# Sequence variants of a minibinder against a DUF3127 domain-containing protein

The target is a DUF3127 domain-containing protein from Bacteroidota, modelled with this sequence: MQLTAKLVQLLPLQTGQGKNGPWKKQDIVVETEGQYPKKVCISIWGDKADEKVLQVGNTLKIDFDVESREYNGRWYTDVKAWKVEAAGGTTFDHDAPPFTDEGPIDSENDLPF

The starting design is a three-helix minibinder of 74 residues: SPDEEAEELFYFGLNIMLDFAREAAETSERLYRVARRYISRMERLAQSSDGLDAEEFERLFDEFLREYDRVAAQ

Modelled complex:
């Protein structure tokens, strides 16, 4: 799953010891775009995000998984990022705004259709 | 694989316990200590010989939820 949202808060970094050495978890709070913005708290484990990208105020493109497990009739949900990058900082621009220039022309046909 | 599923379960359980601990840190020192104790037990279970026993992780997580609720009801 993927979303684009503004980073509004970094929660304190958490650390400890796991099977194969130390673990770390950086929780982030992001705010969705649109008329009714929503806050989403997402967990980042290990090195899934570059620290330089995690600046409050940045718009992020986040690839994440959502999983729930039931225990005693209650559902617990985990929202976990596996890739985080700055929005528009990708290696490809598949949805770039169309341009009218196929060569040196002066046509006013500058909109994509 | 069984190893990948056990690791996913470990991180799922750890994540939920860490969330409980963060909330408890603002509301109840007693609940915070319960959550931290079970976090340490999860870490220790992961580091034991076969470490990835999913049934033991689930039993520990269920025990945590029951103990947390019991203390919260006081």
């Amino acid at each position: 799953m993927q979303l684009t949202a503004k980073l509004v808060q970094l929660l304190p970094l958490q650390t400890g010891q796991g099977k194969n050495g130390p673990w770390k978890k950086q929780d982030i709070v992001v705010e969705t775009e649109g008329q009714y913005p929503k806050k989403v708290c997402i967990s980042i484990w290990g090195d899934k995000a570059d620290e330089k990208v995690l600046q409050v105020g940045n718009t992020l493109k986040i690839d994440f998984d959502v999983e729930s497990r039931e225990y005693n009739g209650r559902w617990y949900t985990d929202v976990k990022a596996w890739k985080v990058e700055a929005a528009g900082g990708t290696t490809f621009d598949h949805d770039a705004p169309p341009f009218t220039d196929e060569g040196p022309i002066d046509s006013e046909n500058d909109l994509p259709f | 694989s069984p190893d990948e599923e056990a690791e996913e379960l470990f991180y799922f359980g750890l994540n939920i316990m860490l969330d409980f601990a963060r909330e408890a840190a603002e509301t109840s020192e007693r609940l915070y200590r319960v959550a931290r104790r079970y976090i340490s037990r999860m870490e220790r279970l992961a580091q034991s010989s076969d470490g990835l026993d999913a049934e033991e992780f689930e039993r520990l997580f269920d025990e945590f939820l029951r103990e947390y609720d019991r203390v919260a009801a006081q």

The site lies mainly on the target's β-strands. It combines the aromatic residues Trp23, Trp45, Tyr71 and Tyr76 with charged ones, including Lys25, Asp27, Arg69 and Asp78, and extends to a loop at Gly18 and Lys19. The binder meets it chiefly through helix 1.

All structures are computed, and the effect of each mutation is inferred from the predicted interface rather than measured. Each trial modifies the best design so far, called the baseline, and is compared with it.

## I16Y+L65W

In this binder, I16Y+L65W is predicted to reduce binding sharply. Binder Ile16 and Leu65 both rest on target Tyr76, and Leu65 also meets target Tyr71. The variant cannot be placed reliably, perhaps because two larger rings crowd the same tyrosine.

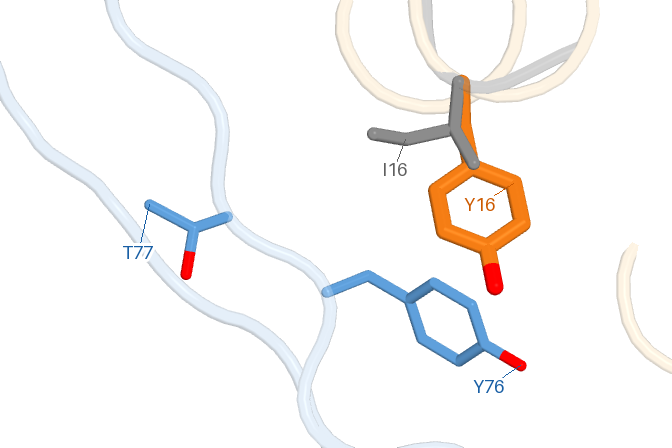
I16Y laid onto the baseline pose beside target Tyr76 and Thr77, with the old side chain gray, the new one orange and target residues blue. Dashes in these pictures mark polar contacts in a single prediction; the discussion ignores those that don't recur across predictions.

## N15L+R22F

In silico, the affinity of N15L+R22F falls far below the baseline's. Binder Asn15 hydrogen-bonds to target Lys25, Ser43 and Asp78, while binder Arg22 forms a salt bridge with target Asp27. Hydrophobic replacements can supply neither interaction, which may explain why no dependable pose emerges.

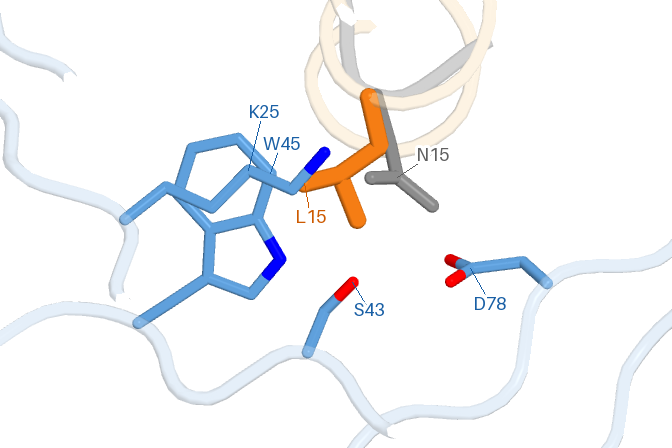
N15L laid onto the baseline pose, with target Lys25, Ser43, Trp45 and Asp78.

## L14M+F61L

The binder with L14M+F61L is a much weaker predicted hit than the baseline. Binder Leu14 lies against target Trp23 and Trp45, and binder Phe61 against target Tyr71. Both replacements remain hydrophobic, yet the binding mode becomes uncertain, suggesting that shape matters at one or both positions.

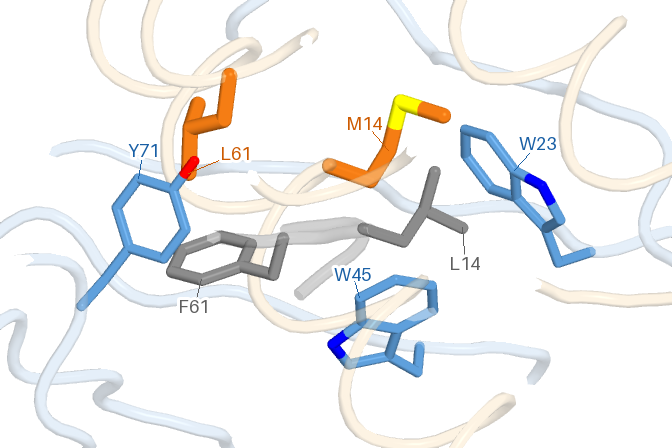
L14M+F61L with target Trp23, Trp45 and Tyr71.

## F10W+N15S

The modelled affinity of F10W+N15S is higher than the baseline's. Binder Phe10 has no steady contact, whereas the larger Trp10 reaches target Gly18. Binder Ser15 gives up the asparagine's contacts with target Ser43 and Trp45 but still hydrogen-bonds to Lys25 and Asp78. Elsewhere, binder Ala46 and Glu58 gain packing against target Lys19 and Tyr71, respectively. Either mutation could be responsible, and both are carried forward in the new baseline.

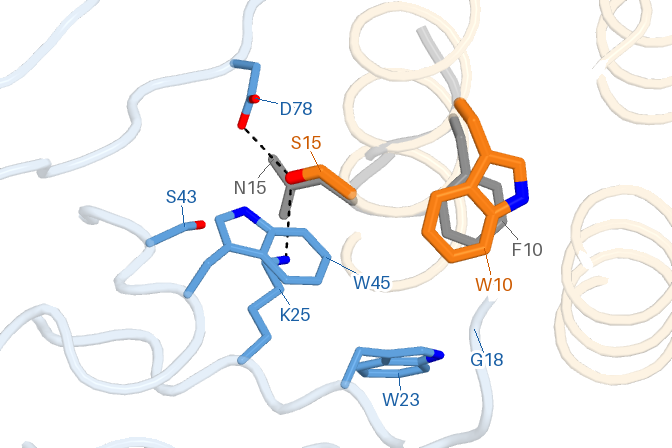
F10W+N15S with target Gly18, Trp23, Lys25, Ser43, Trp45 and Asp78.

## R22K+Q47I

R22K+Q47I is expected to weaken binding greatly. Binder Lys22 keeps the arginine's contact with target Leu11 and its salt bridge to Asp27, although it no longer packs against that aspartate. Binder Ile47, like the glutamine it replaces, only grazes the target around Gly18. These small differences do not explain so large a loss.

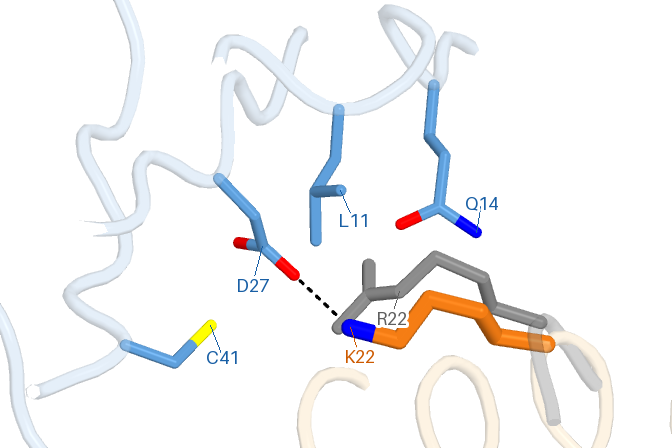
R22K with target Leu11, Gln14, Asp27 and Cys41.

## E43F+E58I

Computed affinity declines steeply with E43F+E58I. Binder Glu43 hydrogen-bonds to target Trp23 and the backbone of Gln17, while binder Glu58 leans on target Tyr71. The variant has no credible pose, plausibly because phenylalanine cannot accept those hydrogen bonds, though E58I may contribute.

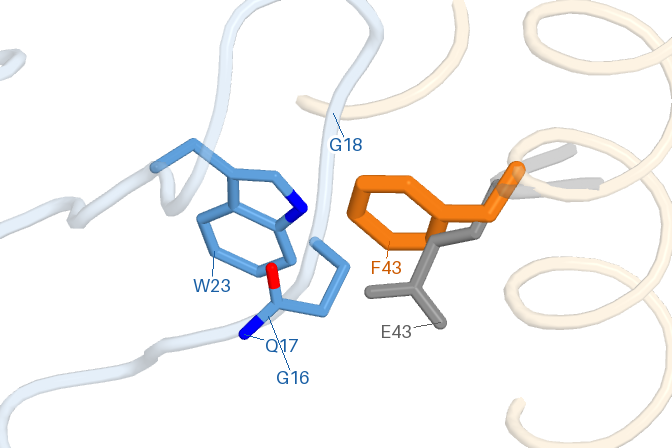
E43F laid onto the baseline pose, with target Gly16, Gln17, Gly18 and Trp23.

## Y11F+D19N

With Y11F+D19N, the binder is a predicted hit comparable to the baseline, which is retained. Binder Phe11 covers target Trp45 as the tyrosine does, so the hydroxyl appears dispensable. At binder position 19, a salt bridge to target Lys25 becomes a hydrogen bond, and binder Ser15 loses its bonds to that lysine. Removing the aspartate's repulsion with target Asp27 may offset these costs.

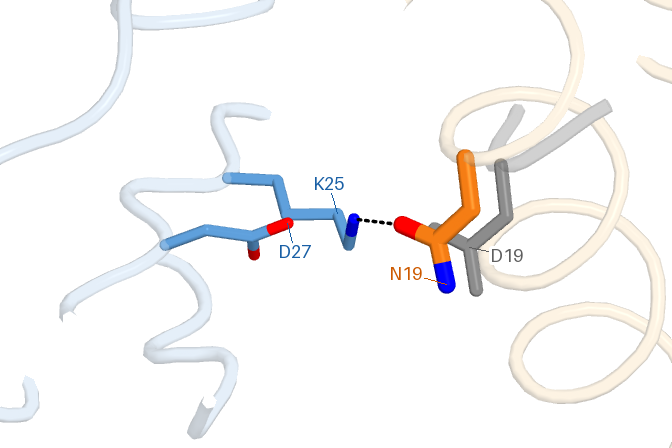
D19N with target Lys25 and Asp27.

## Q47Y+F57I

The predicted affinity of Q47Y+F57I is about the same as the baseline's. Where binder Gln47 only brushes the target, Tyr47 hydrogen-bonds to the backbone of target Gly18 and packs against Gly18 and Lys19. F57I removes a marginal contact with target Tyr71. Among other shifts, binder Trp10 leaves target Gly18, so gains and losses may cancel. Neither mutation is kept.

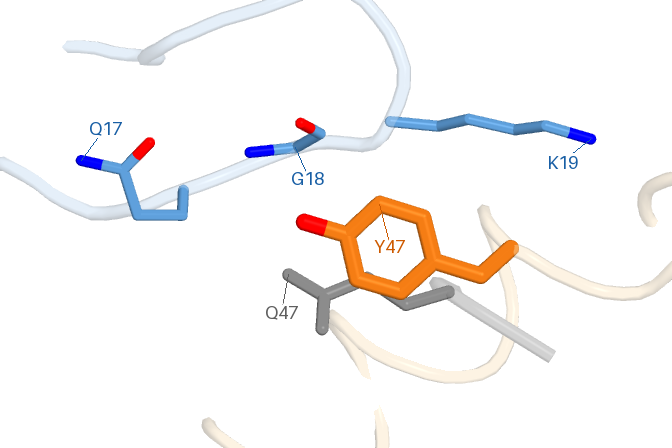
Q47Y with target Gln17, Gly18 and Lys19.

## S15L+I16T

S15L+I16T greatly reduces modelled binding. Leucine cannot reproduce the hydrogen bonds from the binder's Ser15 side chain to target Lys25 and Asp78, and threonine offers target Tyr76 less nonpolar surface than binder Ile16. As with the earlier leucine at position 15, no reliable complex is obtained.

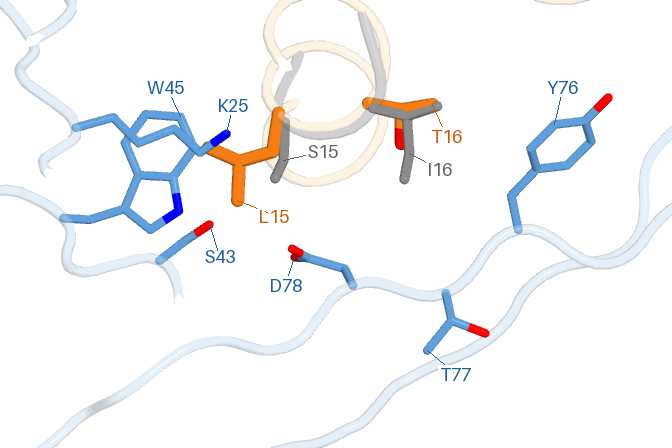
S15L+I16T laid onto the baseline pose, with target residues including Lys25, Tyr76 and Asp78.

## L14G+E43L

In silico, affinity drops far below the baseline's with L14G+E43L. Glycine removes the binder side chain that meets target Trp23 and Trp45, and may destabilize helix 1. Leucine removes the binder carboxylate that bonds to target Gln17 and Trp23. Either loss could account for the unresolved pose.

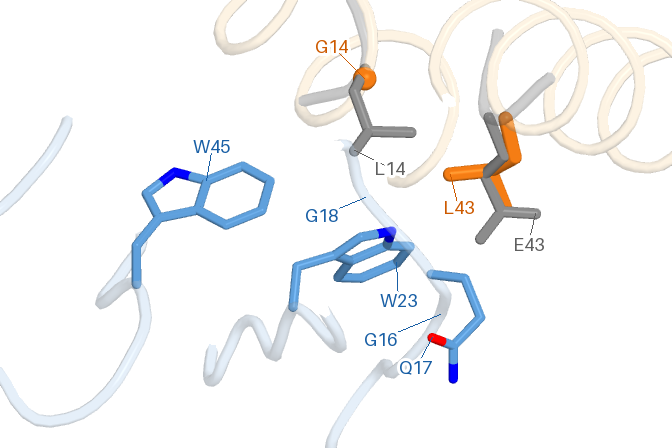
L14G+E43L laid onto the baseline pose, with target residues including Gln17, Trp23 and Trp45.

## E43K+D69N

The E43K+D69N binder is predicted to be a far weaker hit. Lysine replaces binder Glu43, a hydrogen-bond acceptor for target Gln17 and Trp23, with a positively charged donor. Asparagine neutralizes binder Asp69, which in the baseline forms a salt bridge with target Arg74. The variant finds no convincing placement.

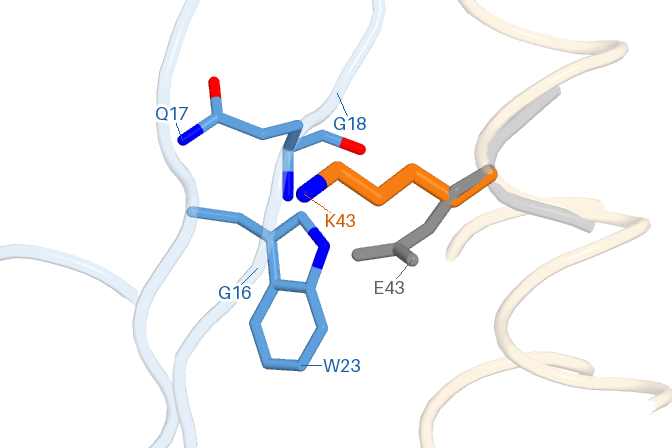
E43K laid onto the baseline pose, with target Gly16, Gln17, Gly18 and Trp23.

## L9Y+A21R

The computed affinity of L9Y+A21R exceeds the baseline's. Binder Tyr9 packs against target Arg69 as the leucine does, while binder Arg21 hydrogen-bonds to target Gln14 from a position where alanine has no steady contact. Binder Trp10 now also meets target Trp23, and binder Leu52 replaces Ala46 against target Lys19. The new hydrogen bond is a plausible contributor, although it is not isolated. Both mutations enter the baseline.

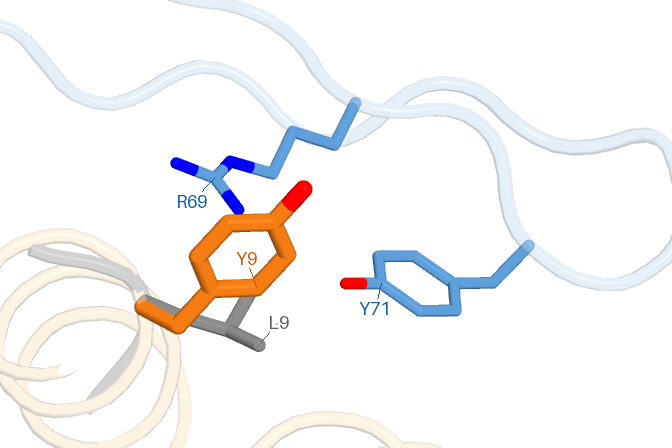
L9Y with target Arg69 and Tyr71.

## W10F+Y11F

W10F+Y11F leaves predicted binding essentially unaltered, and the baseline stands. Binder Phe10 loses the tryptophan's contacts with target Gly18 and Trp23, while binder Phe11 again preserves packing on target Trp45. The binder's tryptophan thus seems unnecessary here, which hints, without proving, that N15S matters more in the earlier gain.

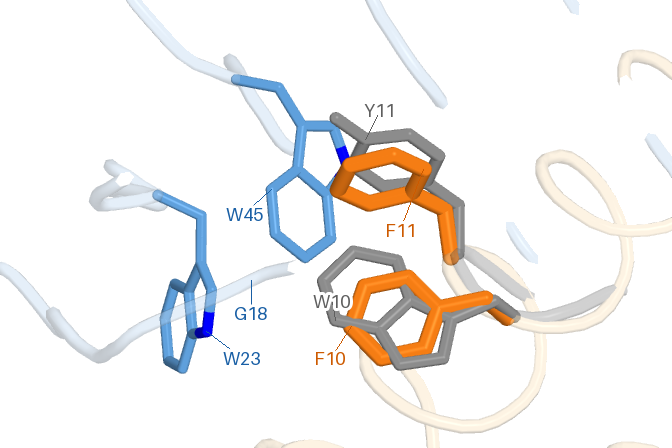
W10F+Y11F with target Gly18, Trp23 and Trp45.

## L14Y+Q47E

Modelled affinity declines severely with L14Y+Q47E. Tyrosine may be too bulky for the place binder Leu14 occupies against target Trp23 and Trp45. Binder Gln47, which in this baseline hydrogen-bonds to the backbone of target Gly18, also loses its donor group. The variant's position on the target is uncertain.

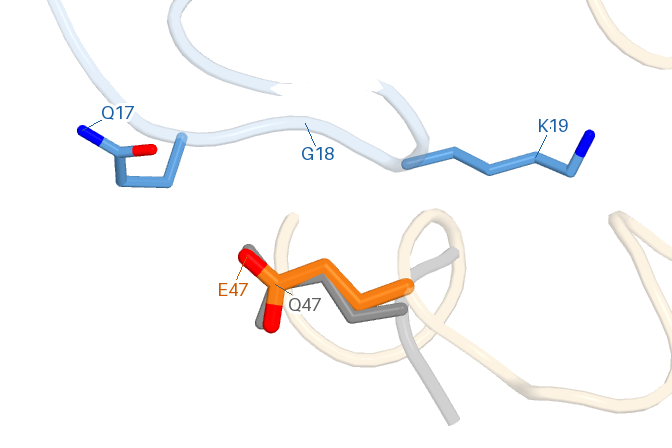
Q47E laid onto the baseline pose, with target Gln17, Gly18 and Lys19.

## R21K+F61Y

The binder carrying R21K+F61Y is a weaker predicted hit than the baseline. The shorter binder Lys21 scarcely reaches target Gln14 and loses the arginine's hydrogen bond. Binder Tyr61 gives up the phenylalanine's packing on target Tyr71 and only skims Tyr76, while binder Glu58 also disengages from target Tyr71. Either region could underlie the decline.

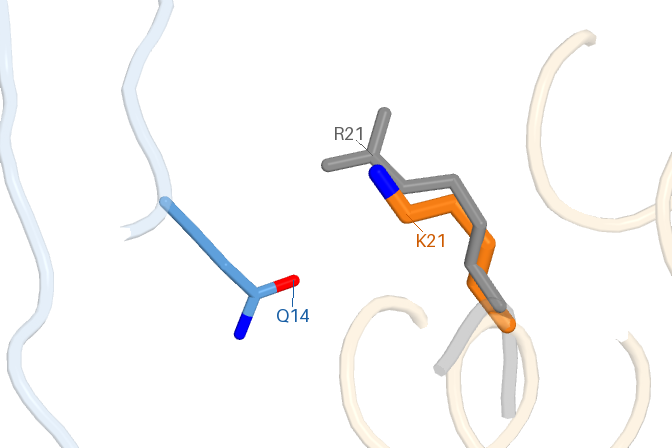
R21K with target Gln14.

## Y9A+Q47A

The expected affinity of Y9A+Q47A roughly matches the baseline's. Binder Ala9 retains little of the tyrosine's contact with target Arg69, and binder Ala47 loses the bond to target Gly18. Binder Glu58 switches from target Tyr71 to a salt bridge with Arg69, which may compensate. Neither original side chain seems essential, but the baseline keeps both.

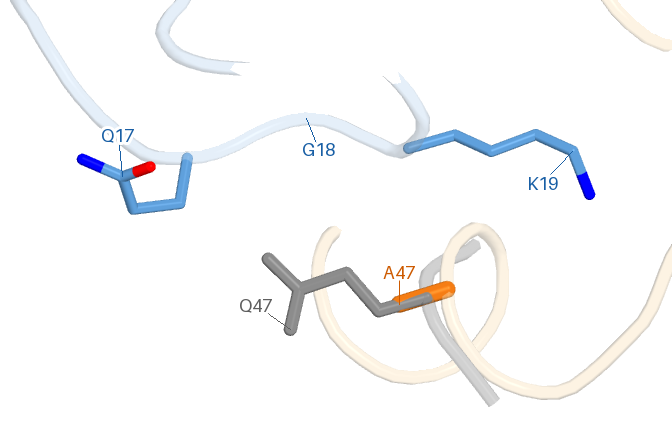
Q47A with target Gln17, Gly18 and Lys19.

## F12Q+D69K

F12Q+D69K is predicted to impair binding greatly. Binder Phe12 spreads across target Glu67, Ser68, Arg69, Tyr76 and Asp78, whereas Gln12 packs and hydrogen-bonds only with Arg69. D69K removes the salt bridge to target Arg74, and binder Ser15 loses its bond to target Asp78. New contacts with target Asn20 and Tyr71 apparently do not compensate.

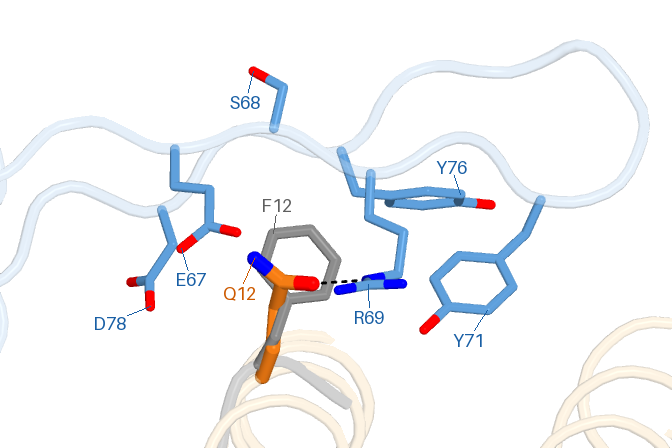
F12Q with target Glu67, Ser68, Arg69, Tyr71, Tyr76 and Asp78.

## S15V+E58H

In silico, S15V+E58H has far lower affinity than the baseline. Binder Val15 touches target Trp45 but lacks the serine's bonds to Lys25 and Asp78. Binder His58 preserves the glutamate's hydrogen bond and packing with target Tyr71, making valine the likelier cause. Binder Leu65 and Asp69 also lose their respective contacts with target Tyr76 and Arg74.

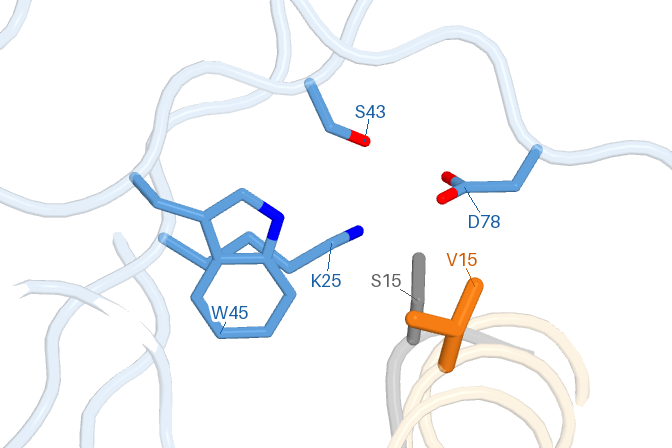
S15V with target Lys25, Ser43, Trp45 and Asp78.

## L9Y+F10W+N15S+A21R

The best design overall carries L9Y+F10W+N15S+A21R. Its interface is modelled with confidence, and it is predicted to bind far better than the starting design.

Its sequence is: SPDEEAEEYWYFGLSIMLDFRREAAETSERLYRVARRYISRMERLAQSSDGLDAEEFERLFDEFLREYDRVAAQ

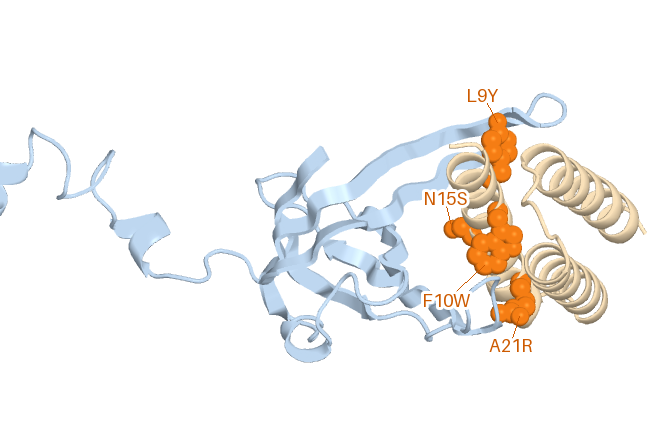
The whole final complex, with the target pale blue, the binder pale orange and the side chains that differ from the start as orange spheres.

## What the target asks of a binder

Because the mutations come in pairs, preferences at single positions remain inferences. The predictions favor closely fitted hydrophobic side chains on the target's aromatic residues: binder Leu14 on target Trp23 and Trp45, binder Phe12, Ile16 and Leu65 around target Tyr76, and binder Phe61 on target Tyr71.

They also favor a small polar residue, such as serine, at binder position 15 facing target Asp78 and Lys25, and glutamate at position 43 facing target Gln17 and Trp23. With less evidence, they support binder Arg21, Arg22 and Asp69 opposite target Gln14, Asp27 and Arg74, respectively. Binder positions 9, 10, 11, 19, 47 and 57 tolerate at least some substitutions.

The predictions argue against hydrophobic residues at binder position 15, loss of the carboxylate at 43, and changes of size or shape in the fitted hydrophobic positions, especially Leu14.